# Tuning a minibinder against a Sphingomonas cupin protein

Exposed β-strands pose a mixed chemical problem: their backbones offer hydrogen bonds, while their side chains set greasy and aromatic surfaces beside charges. A binder must suit all of these at once. Here such a site belongs to a cupin domain-containing protein from Sphingomonas, and the binder has 64 residues. All structures and binding effects are computed, not measured.

Target sequence: MTVEEGRHDLFVLTGGLRLDGRDLATGAYVAMDGGSDLTAGEAGATLFHFRKRHAGPASRTIVNPGNRVWRTGIIPGVRRCDLRVSDHEVALVTFDPATRIRPHRHHRGEEIYVLAGALHGAPMRLGPGEWHRLDPHAIHAPRAMEATMILLLTGHLSSEGFGARSTHPPTPRDPDPL

Starting binder: MTKRVYAIFIDEDGKVTVREFPRNGSYTFTTRDTPGITRLILARDDETTTQVVTFNENEPPLLR

Co-folded model of the target and the binder:
Amino acid sequence: MTVEEGRHDLFVLTGGLRLDGRDLATGAYVAMDGGSDLTAGEAGATLFHFRKRHAGPASRTIVNPGNRVWRTGIIPGVRRCDLRVSDHEVALVTFDPATRIRPHRHHRGEEIYVLAGALHGAPMRLGPGEWHRLDPHAIHAPRAMEATMILLLTGHLSSEGFGARSTHPPTPRDPDPL
Amino acid sequence: MTKRVYAIFIDEDGKVTVREFPRNGSYTFTTRDTPGITRLILARDDETTTQVVTFNENEPPLLR
Repeated sequence: MTVEEGRHDLFVLTGGLRLDGRDLATGAYVAMDGGSDLTAGEAGATLFHFRKRHAGPASRTIVNPGNRVWRTGIIPGVRRCDLRVSDHEVALVTFDPATRIRPHRHHRGEEIYVLAGALHGAPMRLGPGEWHRLDPHAIHAPRAMEATMILLLTGHLSSEGFGARSTHPPTPRDPDPL
Repeated sequence: MTKRVYAIFIDEDGKVTVREFPRNGSYTFTTRDTPGITRLILARDDETTTQVVTFNENEPPLLR
């Protein structure tokens, strides 16, 4: 698999990945600038992959599961592992059972992929393998009933289109995307 | 022309289905409820892509 030039976030959801002669196991994260060839391991690979345009020197930063650094999140019961802190952010976030976060929005967009457990109020229930993208105007109040882990991307979407269209959605009568 | 969001579903036989969405809005996707899908790409016109992709050692090159 070839990825084009840009700023990339790669997360190994299942199986293994070979990048630049390295073997990356399930749960590995790569922050990558520039293009590359990606090879699945013997058992195959499933990746979560984000790309945006970016000009700059090639770079690679790898966070393996054993190298994750956890800190307290915004409230008790939330922990956070920062994977990228640059022009946009990528993190792993864990929720203890019965953890709730107050209603809020992300000005420059948000994407959530559920790795384990389930997240409610985001704005609907998301189980493992489900992924949701919020526009910059969406308000949500995530809560976990069981132990939950997510991959979280924030500030990675352009706000230009959303900010310029700060009107009501054309629906509730628009067809829901599936 | 109006910028759009495209969801591109590619199954294990290489069959492509595309759904188009307004640029404004929030969307939920799952590989769990789409059996036979090996690649799901959320493309936002010329700006960003997010994808979930399954591939093997001998998988064909990415679509251009």

Mutations are always in the binder, and each design is made from and compared with the parent, the best design so far.

Design 1. The F21->A + E57->R variant looks like a worse binder than the parent in the prediction. Position 21 has no steady target contact either way. The arginine still touches the target's E42 but loses G41, and binder F29 loses its packing on target W131. Neither mutation can be singled out.

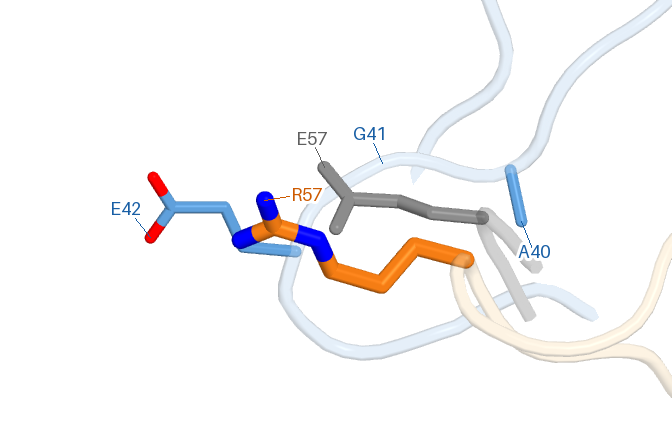
E57->R near target A40, G41 and E42, with the old side chain gray, the new one orange and target residues blue. These views use one predicted model apiece and draw its polar contacts as dashes; a bond that most other predictions lack is treated as absent in the text.

Design 2. In our computational screen, Q51->Y + V52->I is predicted to weaken binding greatly. In the parent, these strand residues hydrogen-bond to target H49 and pack on target Y113 and W131, respectively. The variant cannot be placed reliably, so there are no new contacts to explain the loss.

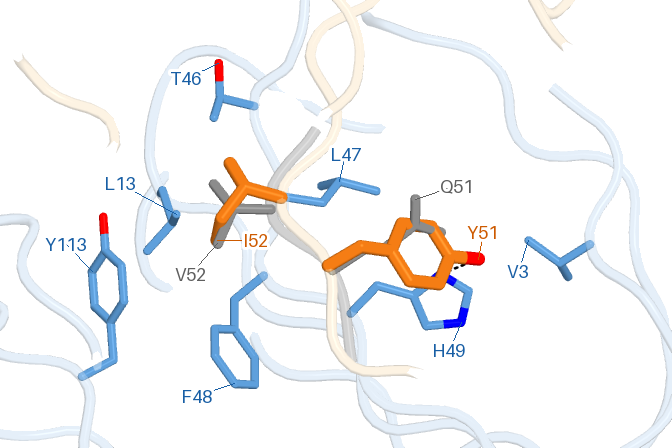
Q51->Y + V52->I among target residues including F48, H49 and Y113.

Design 3. The modeled complex suggests that T28->V + T50->N loosens binding. Valine trades a hydrogen bond to target H132 for packing on M124, L126 and H132. Asparagine keeps the bond to target E111 and adds R133, but its packing shifts from F48 and E111 to F50. Either threonine could be the one that matters.

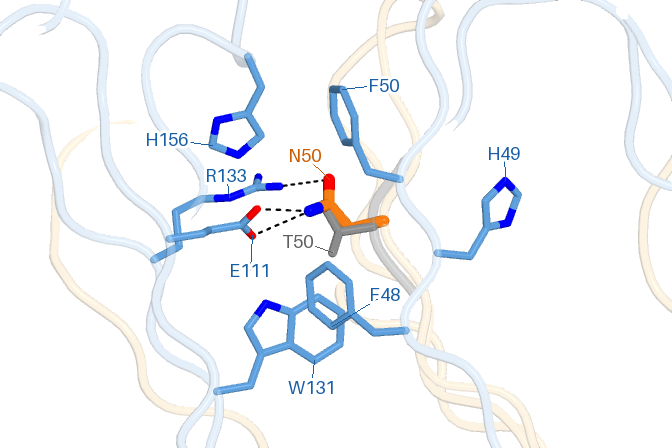
T50->N with target F48, F50, E111, W131 and R133.

Design 4. Introduce V52->A and what you get is no real shift in predicted binding. The smaller side chain leaves target Y113 but still reaches W131, so the extra bulk seems dispensable. The parent stays.

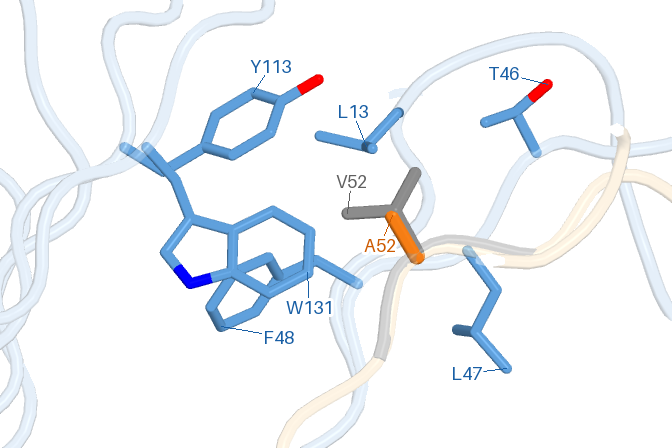
V52->A beside target F48, Y113 and W131.

Design 5. In silico, L42->I should barely alter affinity. This strand position keeps its packing on target W131 and loses R133, suggesting that either branched shape serves. The mutation is not kept.

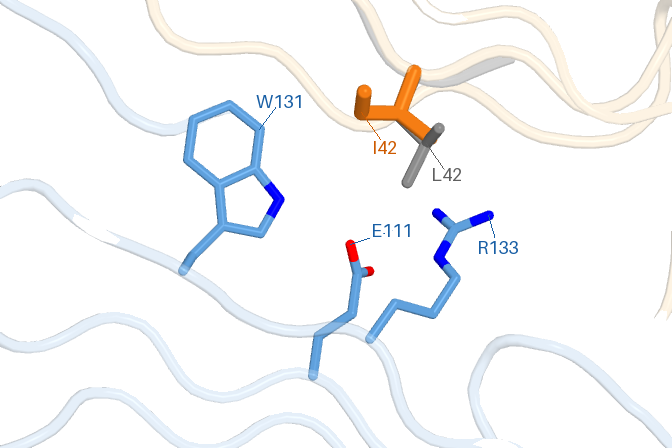
L42->I near target E111, W131 and R133.

Design 6. The modeled F29->L variant looks like neither a better nor a worse binder than the parent. Leucine preserves both the backbone pairing and the packing with target W131, so a ring appears unnecessary. The starting design remains the parent.

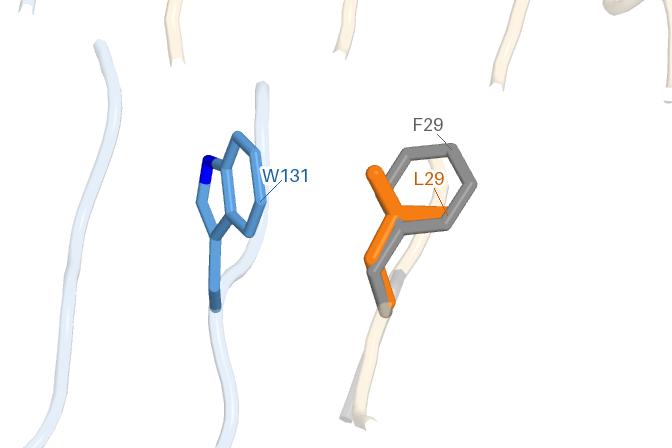
F29->L against target W131.

Design 7. T49->K is predicted to weaken binding. Both residues pair with target R51 through the backbone, and no other contact changes. Lysine does bring a positive charge near an arginine, but the contacts do not explain the decline.

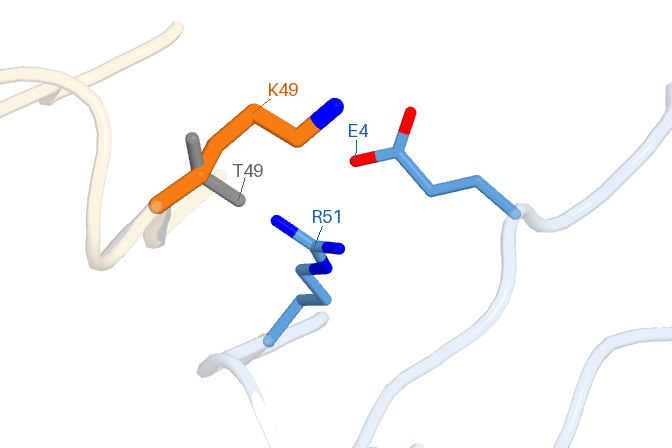
T49->K near target E4 and R51.

Design 8. The modeled complex suggests that T30->D + E47->Q tightens binding. Both old residues only graze the target. The loop glutamine now makes a backbone hydrogen bond to target R51, and the aspartate packs on target E130 despite their like charges. Binder T31 also gains packing on target Y113 and W131. The credit cannot be divided, and both mutations enter the new parent.

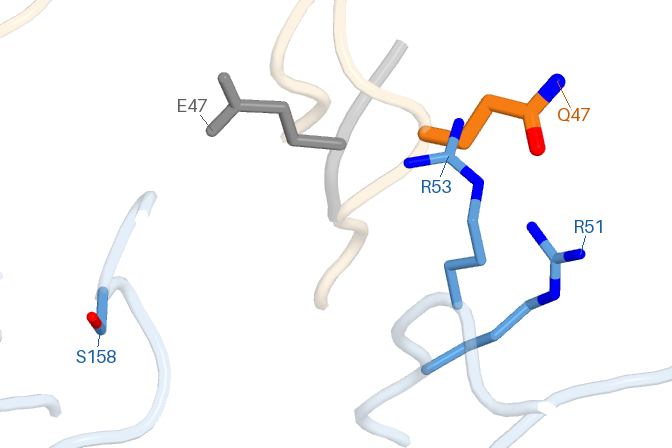
E47->Q near target R51, R53 and S158.

Design 9. Introduce F55->L and predicted binding declines. On its strand, phenylalanine packs against target M1, L38, T39, A40, A45 and L47. Leucine retains only M1 and the backbone pairing with A45, probably because it is too small to cover this largely nonpolar patch.

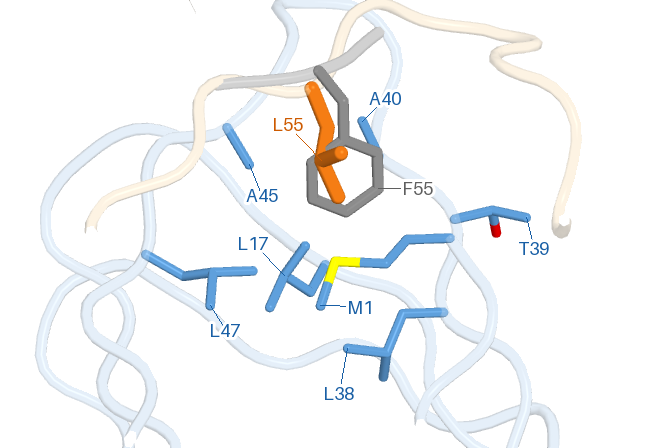
F55->L at the target patch that includes L38, A40, A45 and L47.

Design 10. In silico, D30->Y + T49->D should lower affinity sharply. Tyrosine removes the like-charge pairing with target E130, and the new aspartate forms a salt bridge with target R51. However, binder T31 loses target Y113, and binder S26 loses its hydrogen bond to target D135. Whichever mutation is responsible, better charge matching is no guarantee of a gain.

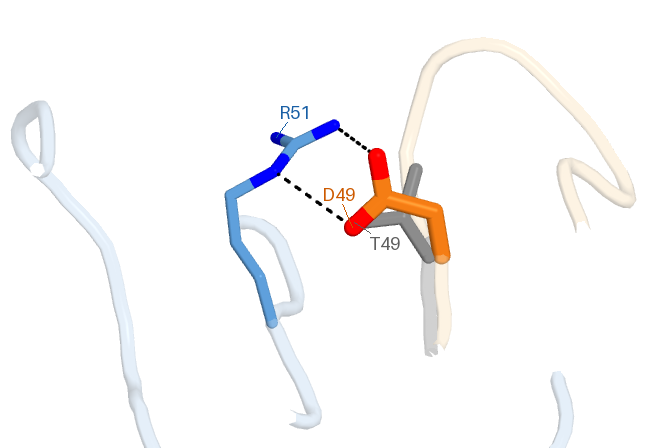
T49->D beside target R51.

Design 11. The R44->Y variant looks like a better binder in the model. Arginine packs on target L157 and hydrogen-bonds to its backbone. Tyrosine keeps that packing, adds target R133 and hydrogen-bonds to target E111 instead. A neutral ring with a hydroxyl plausibly suits a spot flanked by both charges. This design becomes the parent.

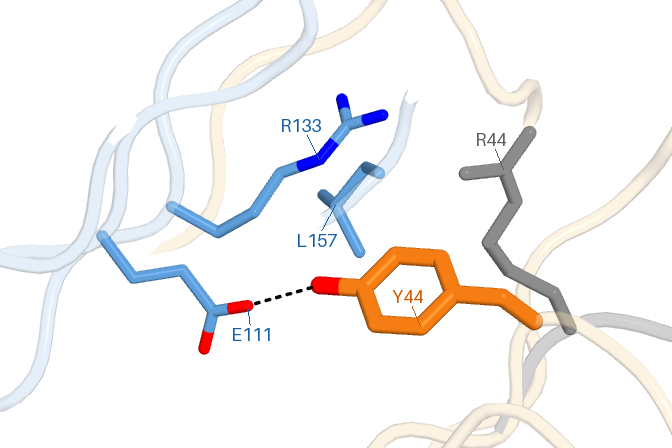
R44->Y among target E111, R133 and L157.

Design 12. Our screen predicts that Q51->R weakens binding. Arginine reproduces glutamine's backbone pairing, hydrogen bond and packing with target H49, so the contacts leave this result unexplained.

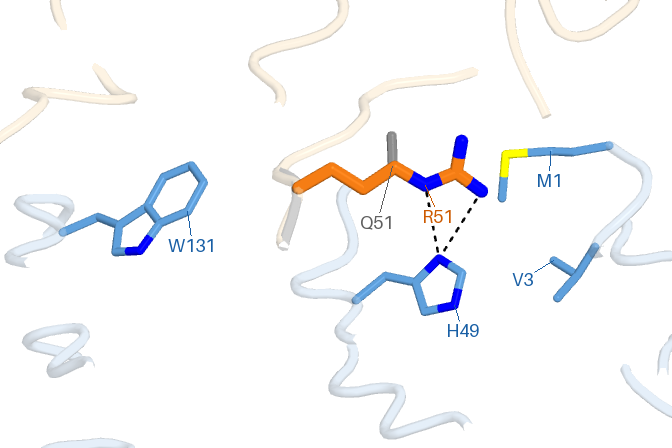
Q51->R near target M1, V3, H49 and W131.

Design 13. The modeled complex suggests that Q51->E + P61->L leaves binding about the same. Glutamate keeps the contacts with target H49. Proline has no steady contact, whereas leucine pairs with and packs on target L38, which binder F55 releases. The mutations could each be neutral or could cancel, and the pair is not kept.

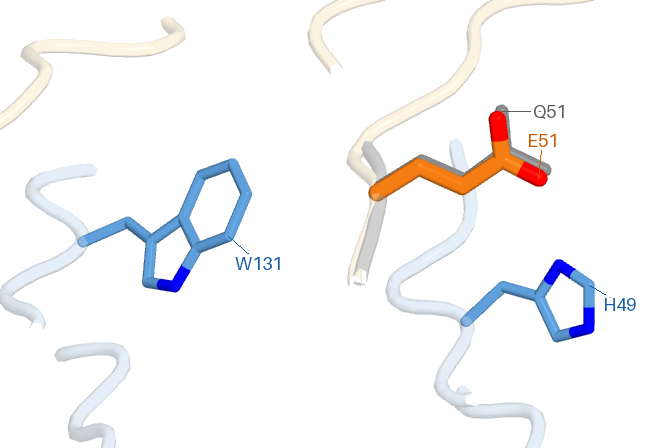
Q51->E near target H49 and W131.

Design 14. Introduce T48->G and you get a steep decline in predicted binding. Threonine packs on target F50, while glycine merely brushes target R51 and K52. Glycine also favors strands less than β-branched threonine does, so both packing and backbone order may suffer.

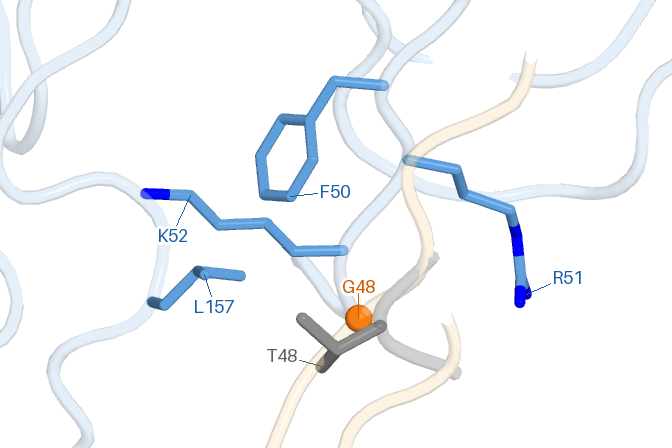
T48->G near target F50, R51 and K52.

Design 15. In silico, P61->L alone should raise affinity. Leucine again packs on target L38 and pairs with its backbone. Unlike proline, it has a backbone NH to donate, which likely helps this strand join the target's. Since Design 13 shares this parent, Q51->E appears to have offset the gain there. P61->L is carried forward.

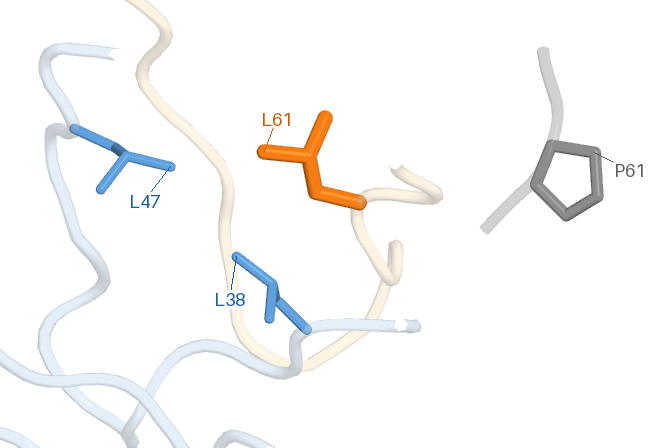
P61->L near target L38 and L47, with the old binder laid onto the new pose.

Design 16. The T49->S + E57->K variant looks much like the parent in predicted binding. Serine keeps the backbone pairing with target R51. The loop lysine replaces a like-charge pairing with a salt bridge to target E42, yet the two mutations bring no net benefit and are not kept.

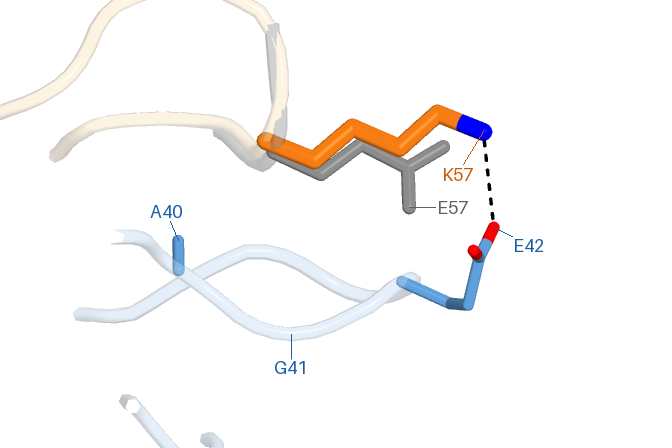
E57->K near target A40, G41 and E42.

The best overall is Design 15, which carries T30->D + R44->Y + E47->Q + P61->L. It has a confidently modeled interface and is predicted to bind far better than the starting design.

Final binder: MTKRVYAIFIDEDGKVTVREFPRNGSYTFDTRDTPGITRLILAYDDQTTTQVVTFNENEPLLLR

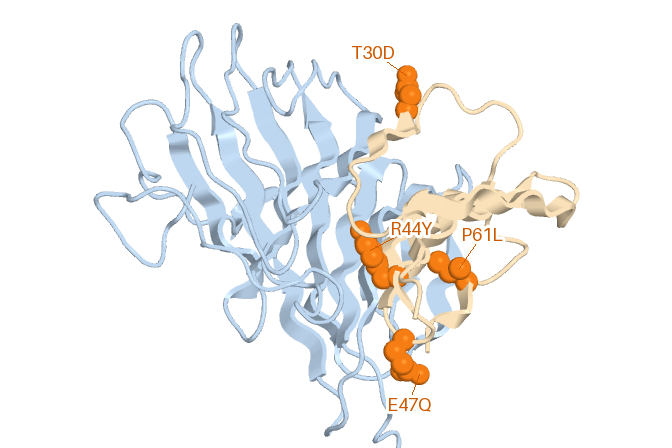
The final complex, with the target pale blue, the binder pale orange and the side chains that differ from the start as orange spheres.

What does this target want? The predictions favor backbone pairing along several strands: binder residues 27 to 31 with target G129 to R133, binder 49 to 55 with target A45 to R51, and binder 61 and 63 with target L38 and S36. On that frame they favor a large aromatic at binder position 55, tyrosine at 44 to reach target E111 and R133, leucine at 61, threonine at 48 against target F50, and neutral glutamine at 51. D30 and Q47 are supported only as a pair, as are T28 and T50.

The nonpolar binder positions around target W131 are more forgiving, separately accepting leucine at 29, isoleucine at 42 and alanine at 52. The predictions disfavor glycine at 48, proline at 61, leucine at 55, and charge at 49 or 51, although the acidic versions were tried only alongside other mutations. Be wary of counting on salt bridges, since none of the designs that add one improves predicted binding.